Mutating a minibinder against a Pricia TnsA domain protein

The target is the TnsA endonuclease N-terminal domain-containing protein from Pricia sp.

Target sequence: MTNFTHIHRLTKEVGGKTLTFRCIFEYKWAVWCQFRKEQGLIVDWWYEDEDNLLKLETKYFHNKKMYLPDFTIETSAGHYEYEECKGFFPPKDATKIRLAAEQYENPITLIFESLTNCKSQRAQYRRAQRLEPHIKRVIYDAGKTIFYPIRGLFNL

Starting binder sequence: MFSEEELNAILKNAVKEARKKTDDKDEILKALKKRKKAIVFYEANTAQATEKERKEFMKLLERVFKKYEKEVLQ

Folding the sequences together gives this model.
């Protein structure tokens, strides 16, 4: 095994903002946010806006827990919502999102690039399904239904 | 899916923005129709909805759209 595998942050311009994303998936989601803004479906969006760092009250964690949503959306109705991109979706992340949804009034959308009920993904898929009643929406296949149709907008 | 409050806000803003650029009612209606198409595109690509839920949403969208169409045509 080698140590030549690197996780690189991705610096891109989206909607006149120069942002450093943790991965390509988050960059693609930012392009989708900007597309929605340009289409007049949302007013604005932010990536990792520290003003929206959420304190979670819980007896299930030994330490105070904080949750920073990946994206904050200003809707046309003047409300704020959060959108969370997940590749790996362990139980603790589902707990964080559920607690945020229970303790804050902001709707949350959970997004997967491709999450199916196949053997290797079944636990994560069922975990996402159990989260659905607590949040606004789960998107299971953003790669196919969103990113592929808008692929001409990416600078990769 | 977008709520009625959100649909009102989106379509109202389409009219407001168009009026900043033109007094021509046909051009304002074009902008309103374009925004409706964007709503439909978004919902088709993001919503997990039954056929019944999609029909109910389209009824709501048409009702809200007609409200702003009438406003433009006054």
């Amino acid at each position: 095994m080698t140590n030549f595998t690197h996780i690189h942050r991705l610096t891109k311009e989206v909607g006149g903002k120069t942002l450093t994303f943790r991965c390509i998936f988050e960059y693609k989601w930012a392009v989708w946010c900007q597309f929605r803004k340009e289409q007049g479906l949302i007013v604005d969006w932010w990536y990792e806006d520290e003003d929206n760092l959420l304190k979670l009250e819980t007896k299930y964690f030994h330490n105070k827990k904080m949750y920073l949503p990946d994206f904050t959306i200003e809707t046309s109705a003047g409300h704020y919502e959060y959108e969370e991109c997940k590749g790996f979706f362990p139980p603790k992340d589902a707990t964080k999102i559920r607690l945020a949804a229970e303790q804050y009034e902001n709707p949350i959308t959970l997004i997967f690039e491709s999450l199916t009920n196949c053997k290797s993904q079944r636990a994560q898929y069922r975990r996402a399904q159990r989260l659905e009643p607590h949040i606004k929406r789960v998107i299971y296949d953003a790669g196919k239904t969103i990113f592929y149709p808008i692929r001409g907008l990416f600078n990769l | 899916m977008f709520s009625e409050e959100e649909l009102n806000a989106i379509l109202k803003n389409a009219v407001k923005e168009a009026r900043k650029k033109t007094d021509d009612k046909d051009e304002i209606l074009k902008a309103l129709k374009k925004r409706k198409k964007a709503i439909v595109f978004y919902e088709a690509n993001t919503a997990q909805a039954t056929e019944k839920e999609r029909k109910e949403f389209m009824k709501l969208l048409e009702r809200v759209f007609k409200k702003y169409e009438k406003e433009v045509l006054q």

All structures and changes in binding described here are computational predictions, not experimental observations.

The first mutant combines M1W, E5L, I10N and Q48L. On the binder's first helix, E5 rests against target A77 and hydrogen bonds to H79, while I10 meets target L41. In the loops, M1 grazes target R137, and Q48 grazes target V138 and Y140. The set is predicted to impair binding greatly, and the starting sequence remains the working design. The model finds no reliable placement for this mutant, and no single mutation can be blamed.

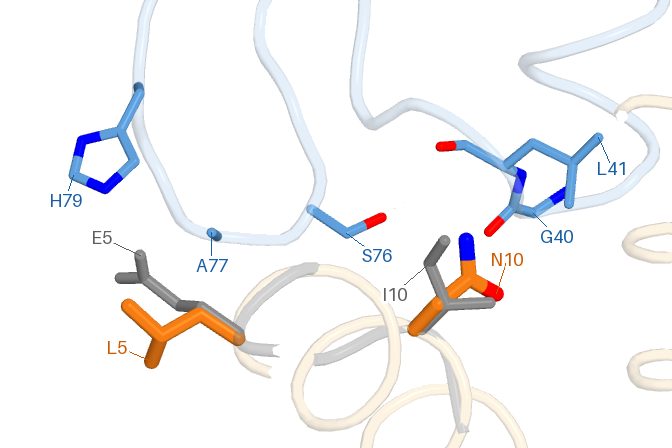
I10N and E5L overlaid on the starting pose, with old side chains in gray, new ones in orange, and target G40, L41, S76, A77 and H79 in blue. The close-ups each come from a single predicted structure, whose polar contacts are dashed; the description keeps to bonds found in a majority of the models.

T46L changes a threonine on the binder's second helix that lies against target W32 and I146. By the model, this mutant is more likely to bind, and it becomes the working design. Leucine keeps both partners while its neighbors shift: binder Y42 trades target R36 for Q39, Q48 settles against target Y140, and F41 leaves target F35. The benefit may come from this rearrangement more than from leucine itself.

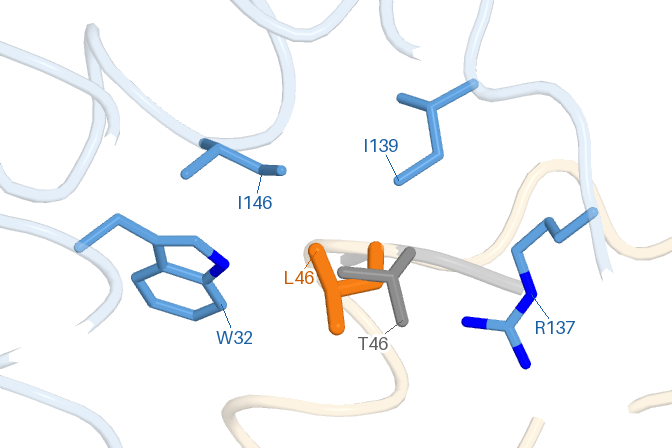
T46L beside target W32, R137, I139 and I146.

M1F replaces the binder's first residue, which only brushes target R137. The mutation is predicted to impair binding and is dropped. Phenylalanine merely skims target K136 and R137, so its ring may be left exposed. Contacts along the second helix are both gained and lost, offering no clear explanation.

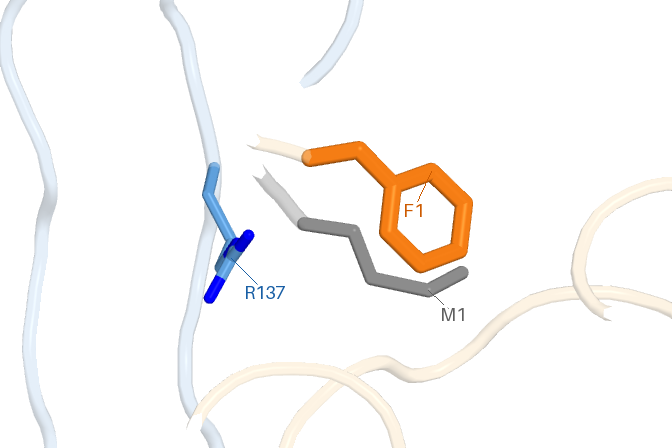
M1F near target R137.

E6I, N13H, Y42N and Q48E come together. Binder E6 forms a salt bridge with target K136 near the like-charged E81, N13 grazes target S76, Y42 nestles among target W32, F35, Q39 and L41, and Q48 meets target Y140. The model rates this mutant far less likely to bind, and it is set aside. No dependable bound structure emerges. Losing the well-surrounded ring at position 42 is a plausible cause, though that mutation is not tested alone.

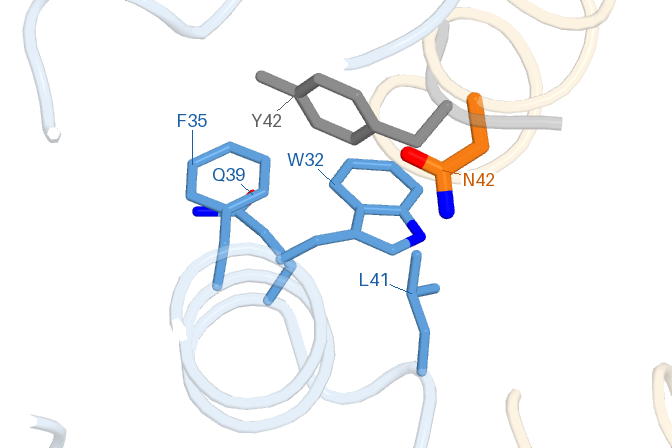
Y42N overlaid on the working design's pose, with target W32, F35, Q39 and L41.

E43K reverses the charge of a second-helix glutamate that forms a salt bridge with target R137. Binding is predicted to suffer, so E43 stays. The lysine finds no lasting partner, and binder L46 loses touch with target W32. Replacing an attraction to arginine with a like charge probably accounts for the cost.

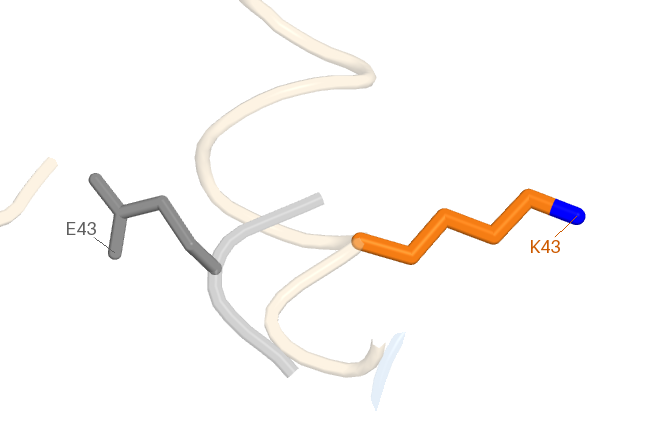
E43K, with the earlier binder overlaid on the mutant's pose and no target residue near enough to draw.

The next mutant carries I10V, Y42H, N45V and R54K. Binder I10 touches target L41, Y42 sits among target W32, F35, Q39 and L41, and N45 makes a backbone hydrogen bond to target T145. R54, on the third helix, has no persistent target contact. Together the mutations are predicted to improve binding, and all enter the working design.

V45 keeps the backbone bond and adds nonpolar contact with target W32, I146 and P149. H42 lies against target W32, R36 and L41, V10 still meets L41, and K54 stays clear of the interface. Elsewhere, binder F41 regains target F35, while L46 leaves target W32 and I146. Valine filling a hydrophobic patch is an appealing explanation, but the credit belongs to the set.

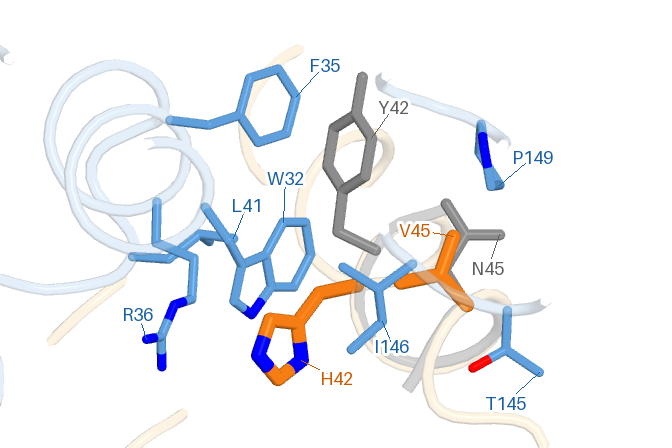
Y42H and N45V with target W32, F35, R36, L41, T145, I146 and P149.

E5Y alters the first-helix glutamate that leans on target A77 and hydrogen bonds to H79. By the model, the mutant is much less likely to bind, and it is discarded. Tyrosine only brushes H79, and binder A9 comes away from target S76 and A77. The bulky ring apparently fails to replace the hydrogen bond and loosens this end of the helix.

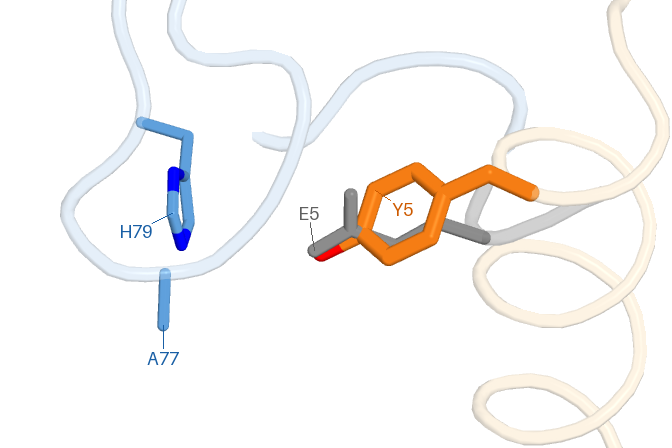
E5Y beside target A77 and H79.

L46T returns threonine to a position where leucine now rests against target I139. The reversal is predicted to improve binding and is carried forward. Threonine recovers target W32 and I146, binder V45 settles against target T145, and Q48 hydrogen bonds to the backbone of target Y140. Leucine was favored earlier, so the preference seems to depend on its neighbors, perhaps H42 and V45. An accepted mutation is worth retesting once its surroundings change.

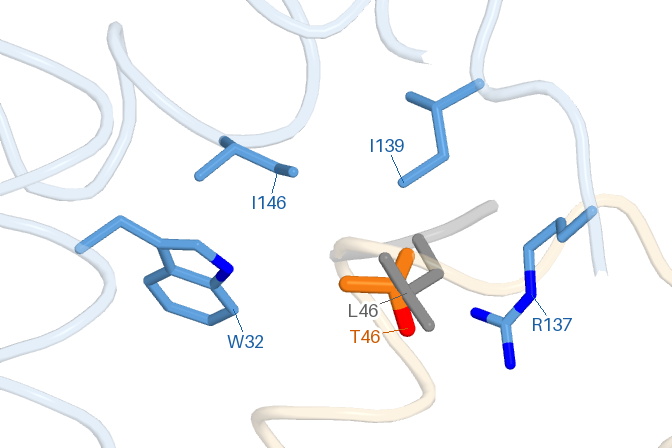
L46T with target W32, R137, I139 and I146.

A9L, H42Y, V45Q and T46M are tried as a group. Binder A9 touches target S76 and A77, and H42 touches target W32, R36 and L41. V45 and T46 share target W32 and I146, with V45 also reaching T145 and P149. The model predicts a large impairment of binding, leaving the working design unchanged. L9 and Y42 keep their positions' partners, but Q45 loses I146 and the backbone bond, and M46 now meets target W29, W32 and I139. Binder E5 and V10 also lose their contacts. The larger side chains may collectively push the binder out of position.

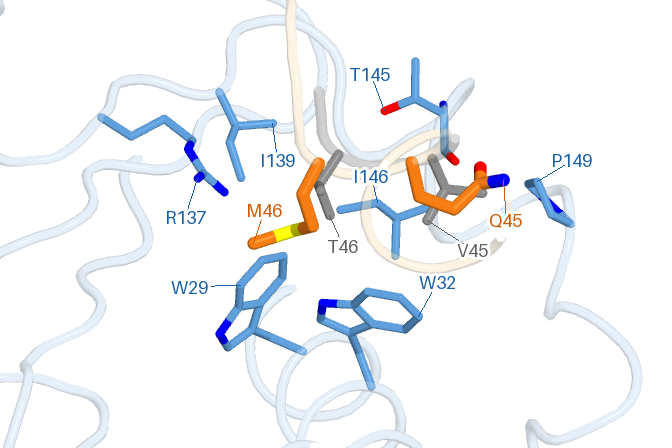
V45Q and T46M among target W29, W32, R137, I139, T145, I146 and P149.

F41M replaces a second-helix ring that lies against target W32, F35 and I150. This mutant is less likely to bind, by the model, so F41 is retained. Methionine keeps W32 and F35 but misses I150, and contacts slip at binder E5, V10 and V45. Although hydrophobic, a flexible chain probably fills this aromatic patch less well than a broad, rigid ring.

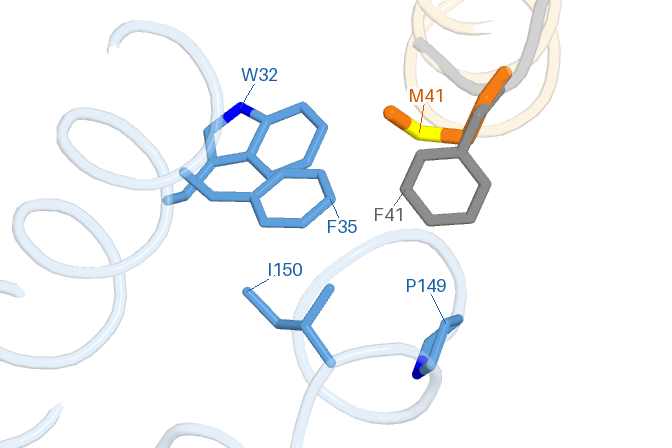
F41M with target W32, F35, P149 and I150.

Another mutant joins N13T, I39V, F41N and V45L. Binder N13 and I39 lightly touch target S76 and L41, respectively, while F41 and V45 cover the hydrophobic surface around target W32. Predicted binding is severely impaired, and none of the mutations is kept. V39 still brushes L41, but T13 and N41 have no stable partners, L45 retains only target W32 and P149, and the first helix loses contacts. A polar residue at 41 and extra bulk at 45 could both contribute.

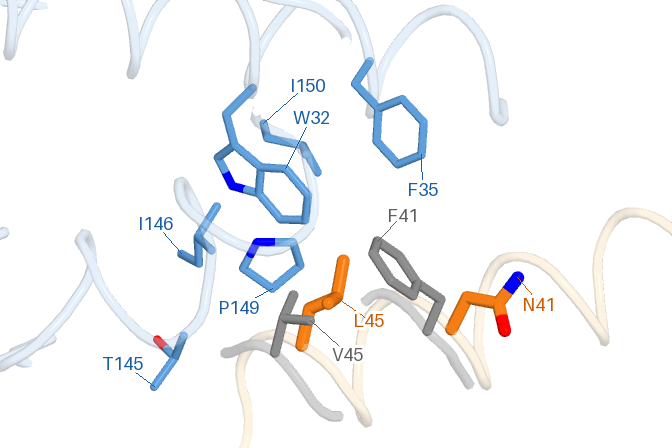
V45L and F41N facing target W32, F35, T145, I146, P149 and I150.

V45E acts alone on the valine that contacts target W32, T145, I146 and P149. The model finds the mutant far less likely to bind, and valine stays. There is no trustworthy pose to inspect, but the likely problem is the cost of stripping water from a charged group to bury it on a largely nonpolar surface.

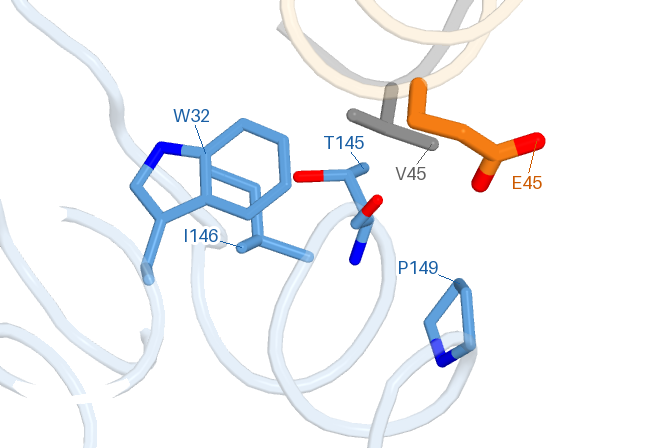
V45E with target W32, T145, I146 and P149.

F2R changes a loop residue near the binder's N terminus that rests on target L41. It is predicted to impair binding sharply and is not adopted. Arginine only skims target L41 and R137. Binder E5 loses target A77 and H79, and Q48 loses a hydrogen bond to the backbone of target V138. The phenylalanine may be a hydrophobic anchor that steadies the first helix.

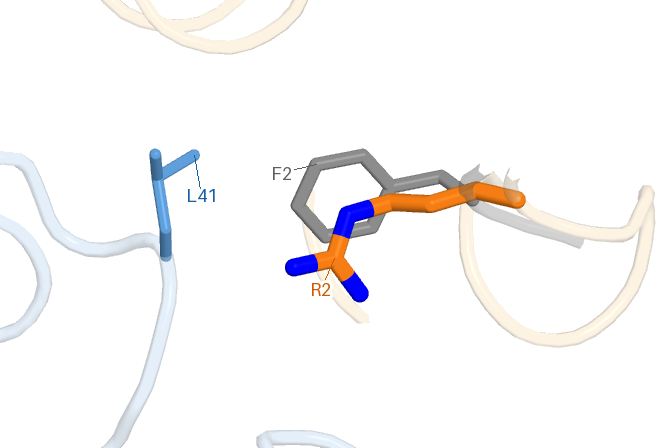
F2R next to target L41.

E6R, V10I, R35F and F41L are made together. Binder E6 pairs with target K136, V10 meets target L41, R35 hydrogen bonds to the backbone of target Q39 and G40, and F41 contacts target W32, F35 and I150. By the model, binding becomes much less likely, so the working design stands. The mutant cannot be placed with confidence. Phenylalanine cannot make arginine's side-chain hydrogen bonds, and R6 might repel K136, but the individual effects cannot be separated.

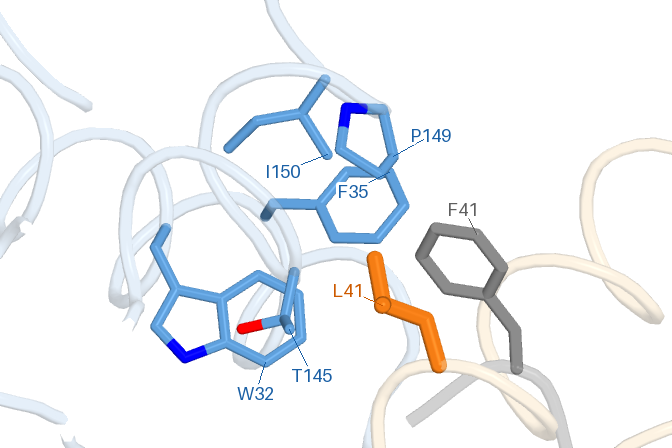
F41L with target W32, F35, T145, P149 and I150.

T46D swaps the threonine lying against target W32 and I146 for aspartate. The mutation is predicted to impair binding and is left out. Aspartate forms a salt bridge with target R137 but gives up both of threonine's partners, and binder V45 loses its backbone bond to target T145. The new charge pair seems not to repay the lost packing and hydrogen bonding.

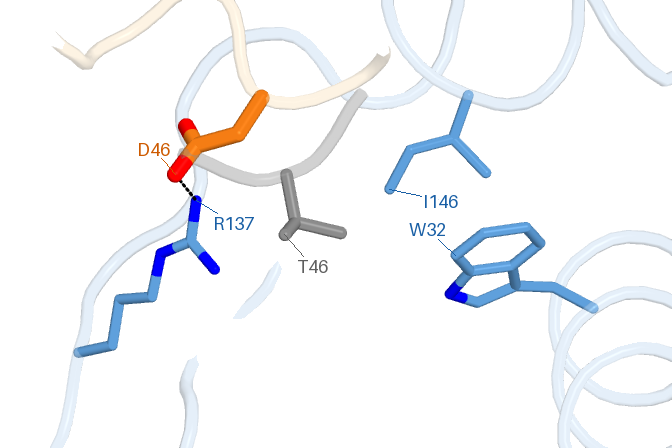
T46D beside target W32, R137 and I146.

V45F puts an aromatic ring in place of the valine seated among target W32, T145, I146 and P149. This mutant is far less likely to bind, according to the model, and is rejected. Phenylalanine keeps W32, P149 and the backbone bond to T145 but loses I146, while binder F41 parts from target W32 and I150. The ring is probably too large to share this surface with F41.

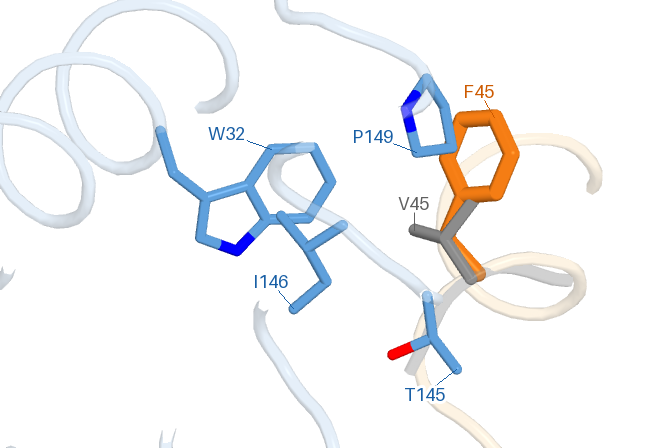
V45F among target W32, T145, I146 and P149.

The best design overall is the working design reached with L46T. It differs from the start by I10V, Y42H, N45V and R54K. By the model, it is far more likely to bind than the starting binder, and its interface is predicted with confidence.

Final binder sequence: MFSEEELNAVLKNAVKEARKKTDDKDEILKALKKRKKAIVFHEAVTAQATEKEKKEFMKLLERVFKKYEKEVLQ

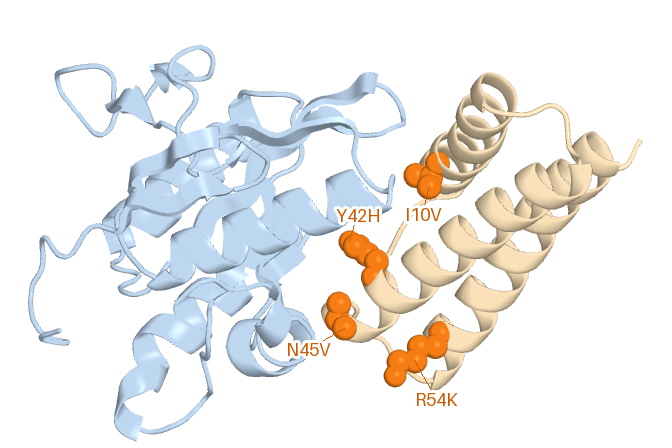
The final complex, with the target in pale blue, the binder in pale orange, and side chains that differ from the start as orange spheres.

The predictions favor a binder whose second helix fits closely over the hydrophobic surface formed by target W32, F35, I146, P149 and I150. Binder position 41 does best with phenylalanine, and position 45 with a compact nonpolar valine whose backbone bonds to target T145. Histidine at 42 belongs to the favored combination, though its own contribution is untested, and in that setting threonine suits position 46 better than leucine or aspartate.

Around this core, the favored design covers target L41 with nonpolar binder residues F2, V10 and A38, and sets A9 against target S76 and A77. The predictions prefer glutamate at binder positions 5 and 43, probably for pairing with target H79 and R137. Binder E6 adds a salt bridge to target K136, while R35 and Q48 hydrogen bond to the target's backbone. The model disfavors a negative charge or a large ring at 45, a positive charge at 2 or 43, and aromatic replacements at 1 or 5.